# Reading an antibody interface with aspartate 1-decarboxylase

The starting design is an antibody Fv whose heavy and light chains are modelled against a helix, several strands and the adjoining loops of aspartate 1-decarboxylase.

Target sequence: MQCTMLKAKLHQARVTHAELEYEGSCAIDGDLMDMAGILEYEQIQIYNIDNGERFETYAIRGEAGSKIISVNGAAAHKAQPGDRVIICAYANYTSAELINFKPSLIYMAEGNEVKGTSNAIPVQVA

Starting design: VH: EVQLVQSGAEVKKPGSSVKVSCKASGGTFSEYAISWVRQAPGQGLEWMGVILLSLGRLDYAQKFQGRVTITADESTSTAYMELSSLRSEDTAVYYCARAQDIITWSALGYWGQGTLVTVSS VL: NFMLTQPHSVSESPGKTVTISCTRSSGEIGGYSVQWYQQRPGSAPTTVIYRNKNRPSGVPDRFSGSIDSSSNSASLTISGLKTEDEADYYCQSLGNGIWYVVFGGGTKLTVL

The two are predicted to dock like this:
Amino acid sequence: MQCTMLKAKLHQARVTHAELEYEGSCAIDGDLMDMAGILEYEQIQIYNIDNGERFETYAIRGEAGSKIISVNGAAAHKAQPGDRVIICAYANYTSAELINFKPSLIYMAEGNEVKGTSNAIPVQVA
Amino acid sequence: EVQLVQSGAEVKKPGSSVKVSCKASGGTFSEYAISWVRQAPGQGLEWMGVILLSLGRLDYAQKFQGRVTITADESTSTAYMELSSLRSEDTAVYYCARAQDIITWSALGYWGQGTLVTVSS
Amino acid sequence: NFMLTQPHSVSESPGKTVTISCTRSSGEIGGYSVQWYQQRPGSAPTTVIYRNKNRPSGVPDRFSGSIDSSSNSASLTISGLKTEDEADYYCQSLGNGIWYVVFGGGTKLTVL
Repeated sequence: MQCTMLKAKLHQARVTHAELEYEGSCAIDGDLMDMAGILEYEQIQIYNIDNGERFETYAIRGEAGSKIISVNGAAAHKAQPGDRVIICAYANYTSAELINFKPSLIYMAEGNEVKGTSNAIPVQVA
Repeated sequence: EVQLVQSGAEVKKPGSSVKVSCKASGGTFSEYAISWVRQAPGQGLEWMGVILLSLGRLDYAQKFQGRVTITADESTSTAYMELSSLRSEDTAVYYCARAQDIITWSALGYWGQGTLVTVSS
Repeated sequence: NFMLTQPHSVSESPGKTVTISCTRSSGEIGGYSVQWYQQRPGSAPTTVIYRNKNRPSGVPDRFSGSIDSSSNSASLTISGLKTEDEADYYCQSLGNGIWYVVFGGGTKLTVL
């Protein structure tokens, strides 16, 4: 059995640029990609908290340390600078890999700083 | 201030195992990656692996996969590296290093003093 | 996988400036943070530059780091050389998307 699981998320990152004329992609600060384990050219899902749009694209490396989050090409119609987004990478896992599976959860603060990390979301209380 | 204090030098026979400890102080232990790096006499630095408790990450360099075990005890703020099936070429100084900051796990900001492991018959 | 290539040795006179290069074999260097470590004989490494150009507290401002996209390289520049700067220097970076660290081969700096 294989399941598609949340490999990593950047929770509430801020879009810094929307570049309609740049080659289609999402540029992400290389330090953030490395922390999350997101590969260059990996498919990502982006959920825009501020406007409700959901779309997929591929990640490219932005300048390490710049804190860039740039939505490029057609994706620039789905987000604008200042929008809060959740950036997720998903992967397929076999039953054996799931035994020790843990997502990489990266929680963002102002200026796309990292305020904390985790490997589990607490049980939601009713 | 961040400080990493490692266990003392060891002399080991081929085929045995060694376990080196690294006690970290300063900051929250679980939030920062701890890497292990070794240096054979007259040689450069060689990365062995990393642990980061907050993400549940544990990664080994392929060269050491199957022989190295990295663990950590949050209650004592201590990381451990165990290398098994020792050979003479494993003679080296073994360092632990803590990440400079949360975002850059691979930036080794703080280094332990090193632990000499000598493997001789 | 990738490699970081450094010169084996460099030398320069006290008071002068030296630059140590670190060339990345694949992947654009600007997308990956580069660190520089100093190691004096018999001592543990210490960090002199992290995230391309940042100095840890206590590192003199005569140490600086830079990135050159055209040559796909990082550089450590030490101005106002002092005899205490004589050491081995290692650059370090990481691979795309895999938690895997690579060190350069090291450069011996001699201060004549």

Binder residues are labelled heavy or light, and numbering runs sequentially along each chain rather than by an antibody scheme. All structures and binding changes here are computed predictions, not measurements.

Heavy S54 and L55 in CDR-H2 lie along the target strands around S104 and T117, while CDR-H3 covers target D31, L32, M35 and V114. CDR-L1 meets target D31, R61 and A64, light R51 forms a salt bridge with target D31, and CDR-L3 reaches target D34, M35 and E40. Each variant is built on the running best and compared with it.

## The light chain around target D31, R61 and A64

Light N52, in CDR-L2, only grazes target A64. What does light N52D do?

Result: The variant comes out behind in the prediction and is dropped. The aspartate finds no lasting partner, and light G30 loses its backbone hydrogen bond with target A64, although heavy L55 gains contact with target M35. A negative charge may be unwelcome near this acidic part of the target.

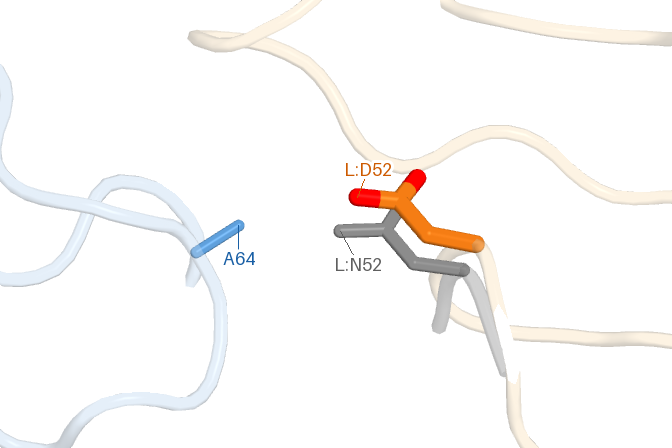
Light N52D beside target A64, with the old side chain gray, the new one orange and the target blue. Only one of the repeated predictions is pictured each time, with dashes for its possible hydrogen bonds; the text follows the consensus of the predictions, so the two can differ.

In CDR-L1, light G30 and G31 hydrogen-bond through their backbones to target A64 and R61 respectively, and light S33 hydrogen-bonds to target D31. How do light G30R, G31K and S33F fare together?

Result: They are predicted to destabilize the complex greatly, so the starting design stays. Light K31 keeps the bond to target R61 and forms a salt bridge with target E40, but light R30 holds nothing steadily, and light F33 rests on target A64 with no bond to D31. Several nonpolar heavy-chain contacts also disappear. Lost hydrogen bonds and added bulk are plausible causes, though no single mutation can be blamed.

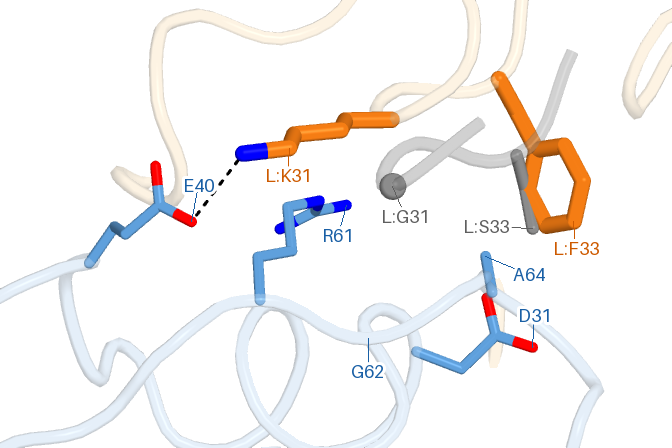
Light G31K and S33F with target D31, E40, R61, G62 and A64.

What if light S33, with its hydrogen bond to target D31, is changed alone by light S33R?

Result: This variant comes out ahead in the prediction and becomes the running best. The arginine lies against target D31 and A64 and forms a salt bridge with D31, while light R51 loses its own. CDR-H2 gains backbone hydrogen bonds with target S118 and N119, and CDR-H3 sheds some contacts. Arginine probably suits the site because it offers both a long contact surface and a charge complementary to the aspartate.

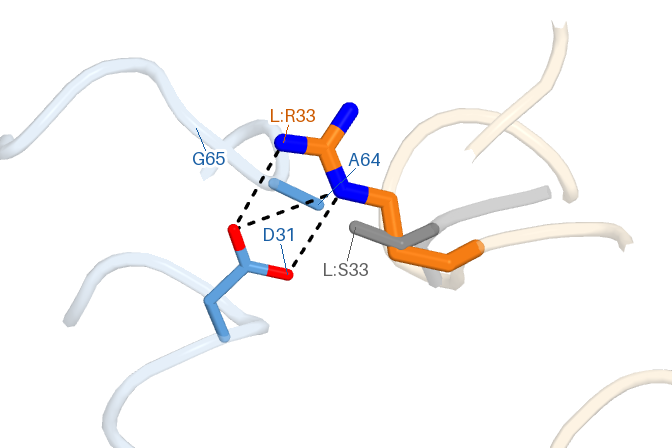
Light S33R with target D31, A64 and G65.

Next door, light Y32 leans against target R61. Does removing its hydroxyl with light Y32F matter?

Result: The prediction is essentially level, and tyrosine stays. Phenylalanine meets target R61 too, suggesting that the ring supplies the useful contact.

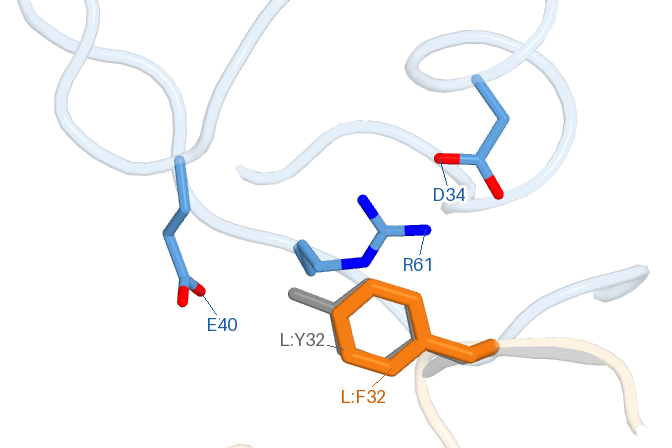
Light Y32F with target D34, E40 and R61.

## CDR-H2 and CDR-L3 along the strands and helix

Heavy L55 nestles against target M35, S104 and T117, and its backbone hydrogen-bonds to S104. What follows from heavy L55V?

Result: The mutation is predicted to destabilize the complex and is set aside. Valine retains the contacts with target S104 and T117 but misses M35. Heavy I103 also leaves target V114, while light W99 picks up target G37 and L39. The shorter side chain seems less able to span the gap between strands and helix.

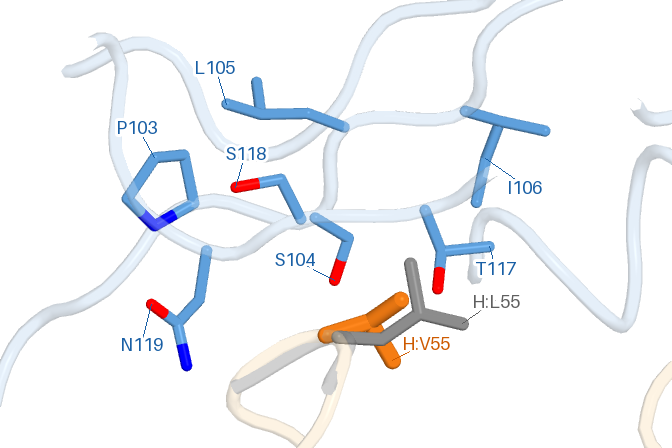
Heavy L55V with target residues including S104, I106 and T117.

Light L94, in CDR-L3, sits against target D34 on the helix. How does light L94K compare?

Result: Lysine comes out behind in the prediction, so leucine remains. The new side chain still touches target D34 and adds a salt bridge, but heavy W105 loses its hydrogen bond to that residue's backbone. The charge pair may not repay this loss and the cost of stripping water from lysine.

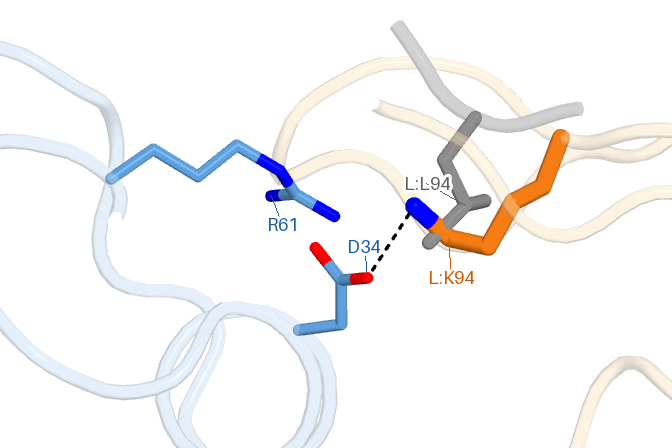
Light L94K with target D34 and R61.

## The light chain facing target A64 and E40

In the running best, light G30 only brushes target A64. What is the effect of light G30K?

Result: It is predicted to stabilize the complex and is carried forward. The backbone hydrogen bond with target A64 returns, and light Y32 gains a hydrogen bond to target R61, although CDR-H2 loses contacts with target S118 and M35. Since the lysine bonds through its backbone, it may help by shaping the loop. Arginine made no such bond here, but it came with two other mutations.

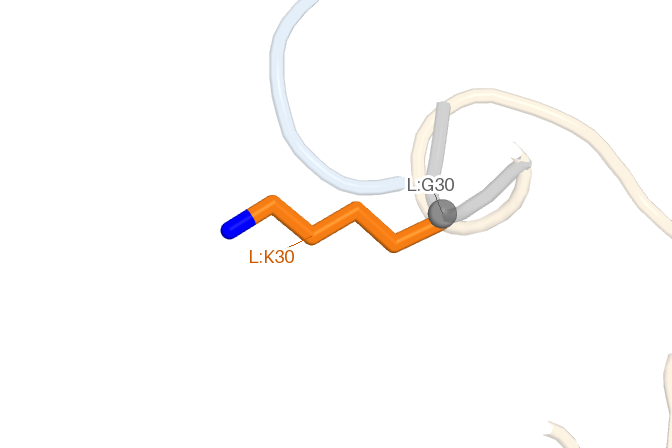
Light G30K, with no target residue near enough to be drawn.

The backbone of light G31 bonds to target R61, light R33 pairs with target D31, and light N96 touches target E40 and hydrogen-bonds to its backbone. What happens with light G31E, R33S and N96D combined?

Result: The variant comes out far behind in the prediction, and none of its mutations is kept. Light E31 retains the bond to target R61 but sits near the like-charged target E40. Light S33 offers target D31 only a hydrogen bond, and light D96 has no stable contact. Making the binder more negative opposite an acidic surface probably hurts, though the individual effects cannot be separated.

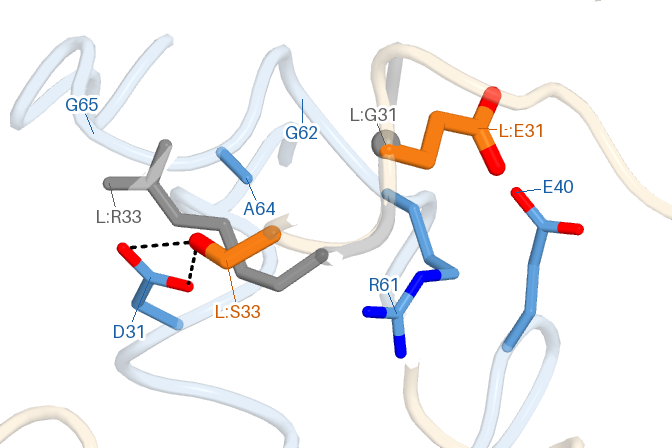
Light G31E and R33S with target residues including D31, E40, R61 and A64.

## Heavy-chain loops near target K102 and D31

Heavy G56, in CDR-H2, makes only glancing contact with target K102 and N119. What does heavy G56H bring?

Result: Predicted stability is about the same, and glycine is retained. Histidine lies against target K102 and hydrogen-bonds to the backbone of target N100. These added contacts do not explain the unchanged outcome.

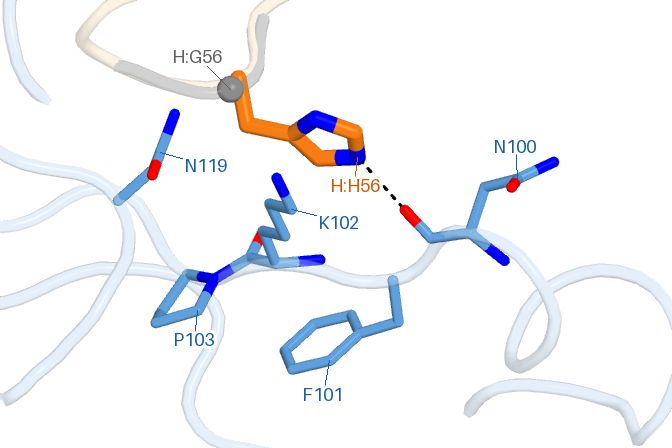
Heavy G56H with target N100, F101, K102, P103 and N119.

Heavy T104, in CDR-H3, is just within reach of target D31. How does heavy T104R fare?

Result: In the prediction it comes out behind, and threonine stays. The arginine forms a salt bridge with target D31 but also approaches the positive target K67. Heavy I103 loses contact with target D31, and hydrogen bonds from heavy R57 to target D34 and from light Y32 to target R61 vanish. Repulsion, plus crowding at an aspartate already paired with light R33, may outweigh the new bridge.

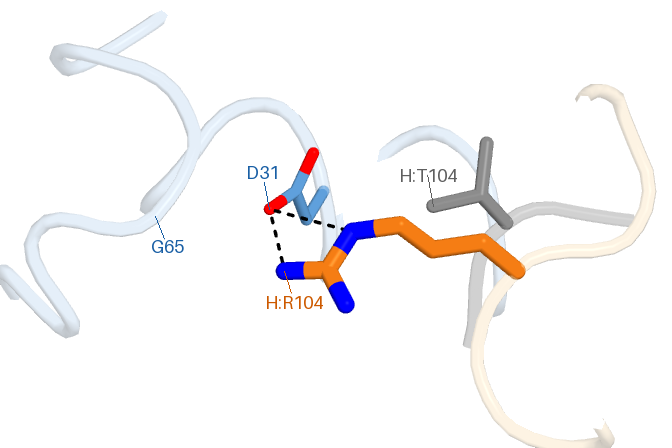
Heavy T104R with target D31 and G65.

## Around target R61, M35 and V114

Light G31 holds target R61 through its backbone, light Y32 touches and hydrogen-bonds to the same arginine, and light I98 in CDR-L3 has no consistent target contact. What do light G31T, Y32F and I98P do together?

Result: The combination is predicted to stabilize the complex and becomes the running best. Light T31 keeps the backbone bond, adds another hydrogen bond to target R61 and fits against target R61 and G62. Light F32 keeps the ring contact without the hydrogen bond, and light P98 remains unengaged. Threonine's fit is a plausible contributor, as is loop stiffening by proline, but the credit belongs to the set.

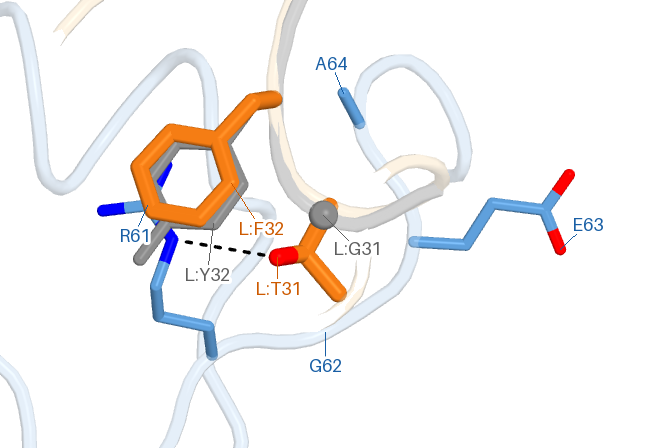
Light G31T and Y32F with target R61, G62, E63 and A64.

Heavy I103, in CDR-H3, is tucked among target D31, M35 and V114. What comes of heavy I103Y?

Result: The variant is about even in the prediction and is not adopted. Tyrosine touches only target V114, and heavy S54 loses its hydrogen bond to target T117. The contacts do not show why these losses are tolerated.

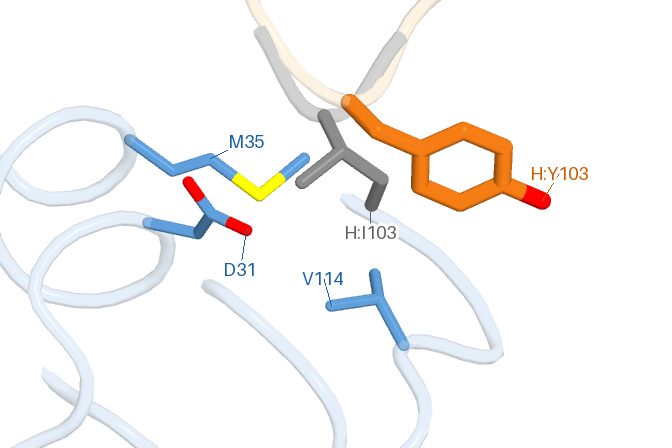
Heavy I103Y with target D31, M35 and V114.

Its neighbor, heavy I102, skims target M35. Does heavy I102V change anything?

Result: The prediction hardly moves, so isoleucine stays. Valine touches target M35 just as lightly, suggesting that the extra carbon contributes little.

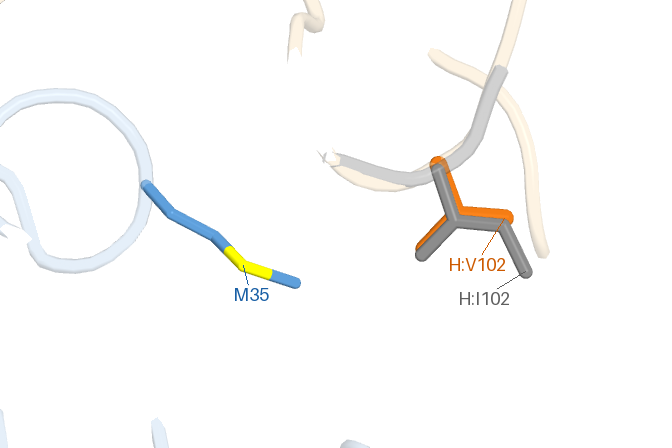
Heavy I102V with target M35.

Light T31 hydrogen-bonds to target R61 and lies against both R61 and G62. What is the effect of light T31R?

Result: It is predicted to destabilize the complex severely, and threonine is kept. Arginine preserves the backbone bond and reaches target E40 for a salt bridge, but gives up threonine's other contacts. Light K30 also loses its backbone bond with target A64, though CDR-H2 gains contacts with target S118 and I106. A long side chain here probably unseats CDR-L1, which would also fit the variants carrying lysine or glutamate at this position.

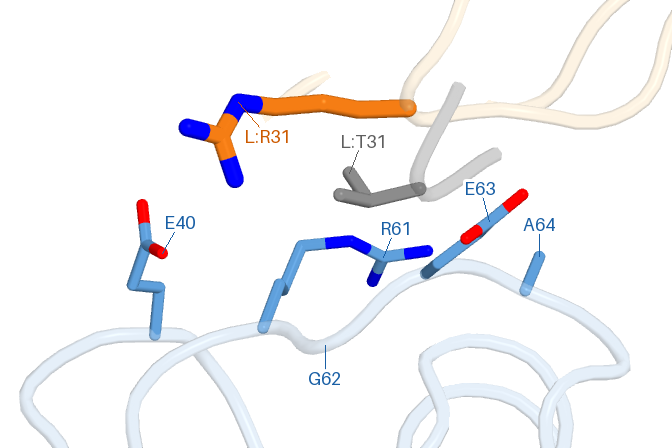
Light T31R with target E40, R61, G62, E63 and A64.

## The whole interface

The overall best design carries light G30K, G31T, Y32F, S33R and I98P with an unchanged heavy chain. It comes out far ahead of the start in the prediction, and its interface is modelled with confidence.

Final design: VH: EVQLVQSGAEVKKPGSSVKVSCKASGGTFSEYAISWVRQAPGQGLEWMGVILLSLGRLDYAQKFQGRVTITADESTSTAYMELSSLRSEDTAVYYCARAQDIITWSALGYWGQGTLVTVSS VL: NFMLTQPHSVSESPGKTVTISCTRSSGEIKTFRVQWYQQRPGSAPTTVIYRNKNRPSGVPDRFSGSIDSSSNSASLTISGLKTEDEADYYCQSLGNGPWYVVFGGGTKLTVL

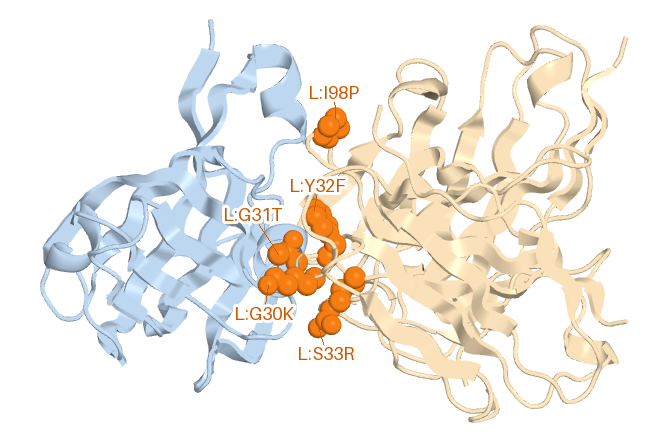
The final complex, with the target pale blue, the binder pale orange and side chains that differ from the start as orange spheres.

The predictions favor a CDR-L1 fitted closely to target D31, R61 and A64. That means arginine at light 33 for the salt bridge, lysine at light 30 with its backbone bonded to target A64, and an aromatic ring at light 32. At light 31, compact, polar threonine is favored over arginine. Leucine is preferred to valine at heavy 55 and to lysine at light 94. Heavy L53, S54 and W105 supply further hydrogen bonds but are untested, while heavy 56, 102 and 103 tolerate the replacements tried without gain.

The predictions argue against long charged side chains at light 31 and against added light-chain acids near this acidic surface. They also discourage salt bridges gained at the expense of existing hydrogen bonds and close contacts, as at light 31, light 94 and heavy 104.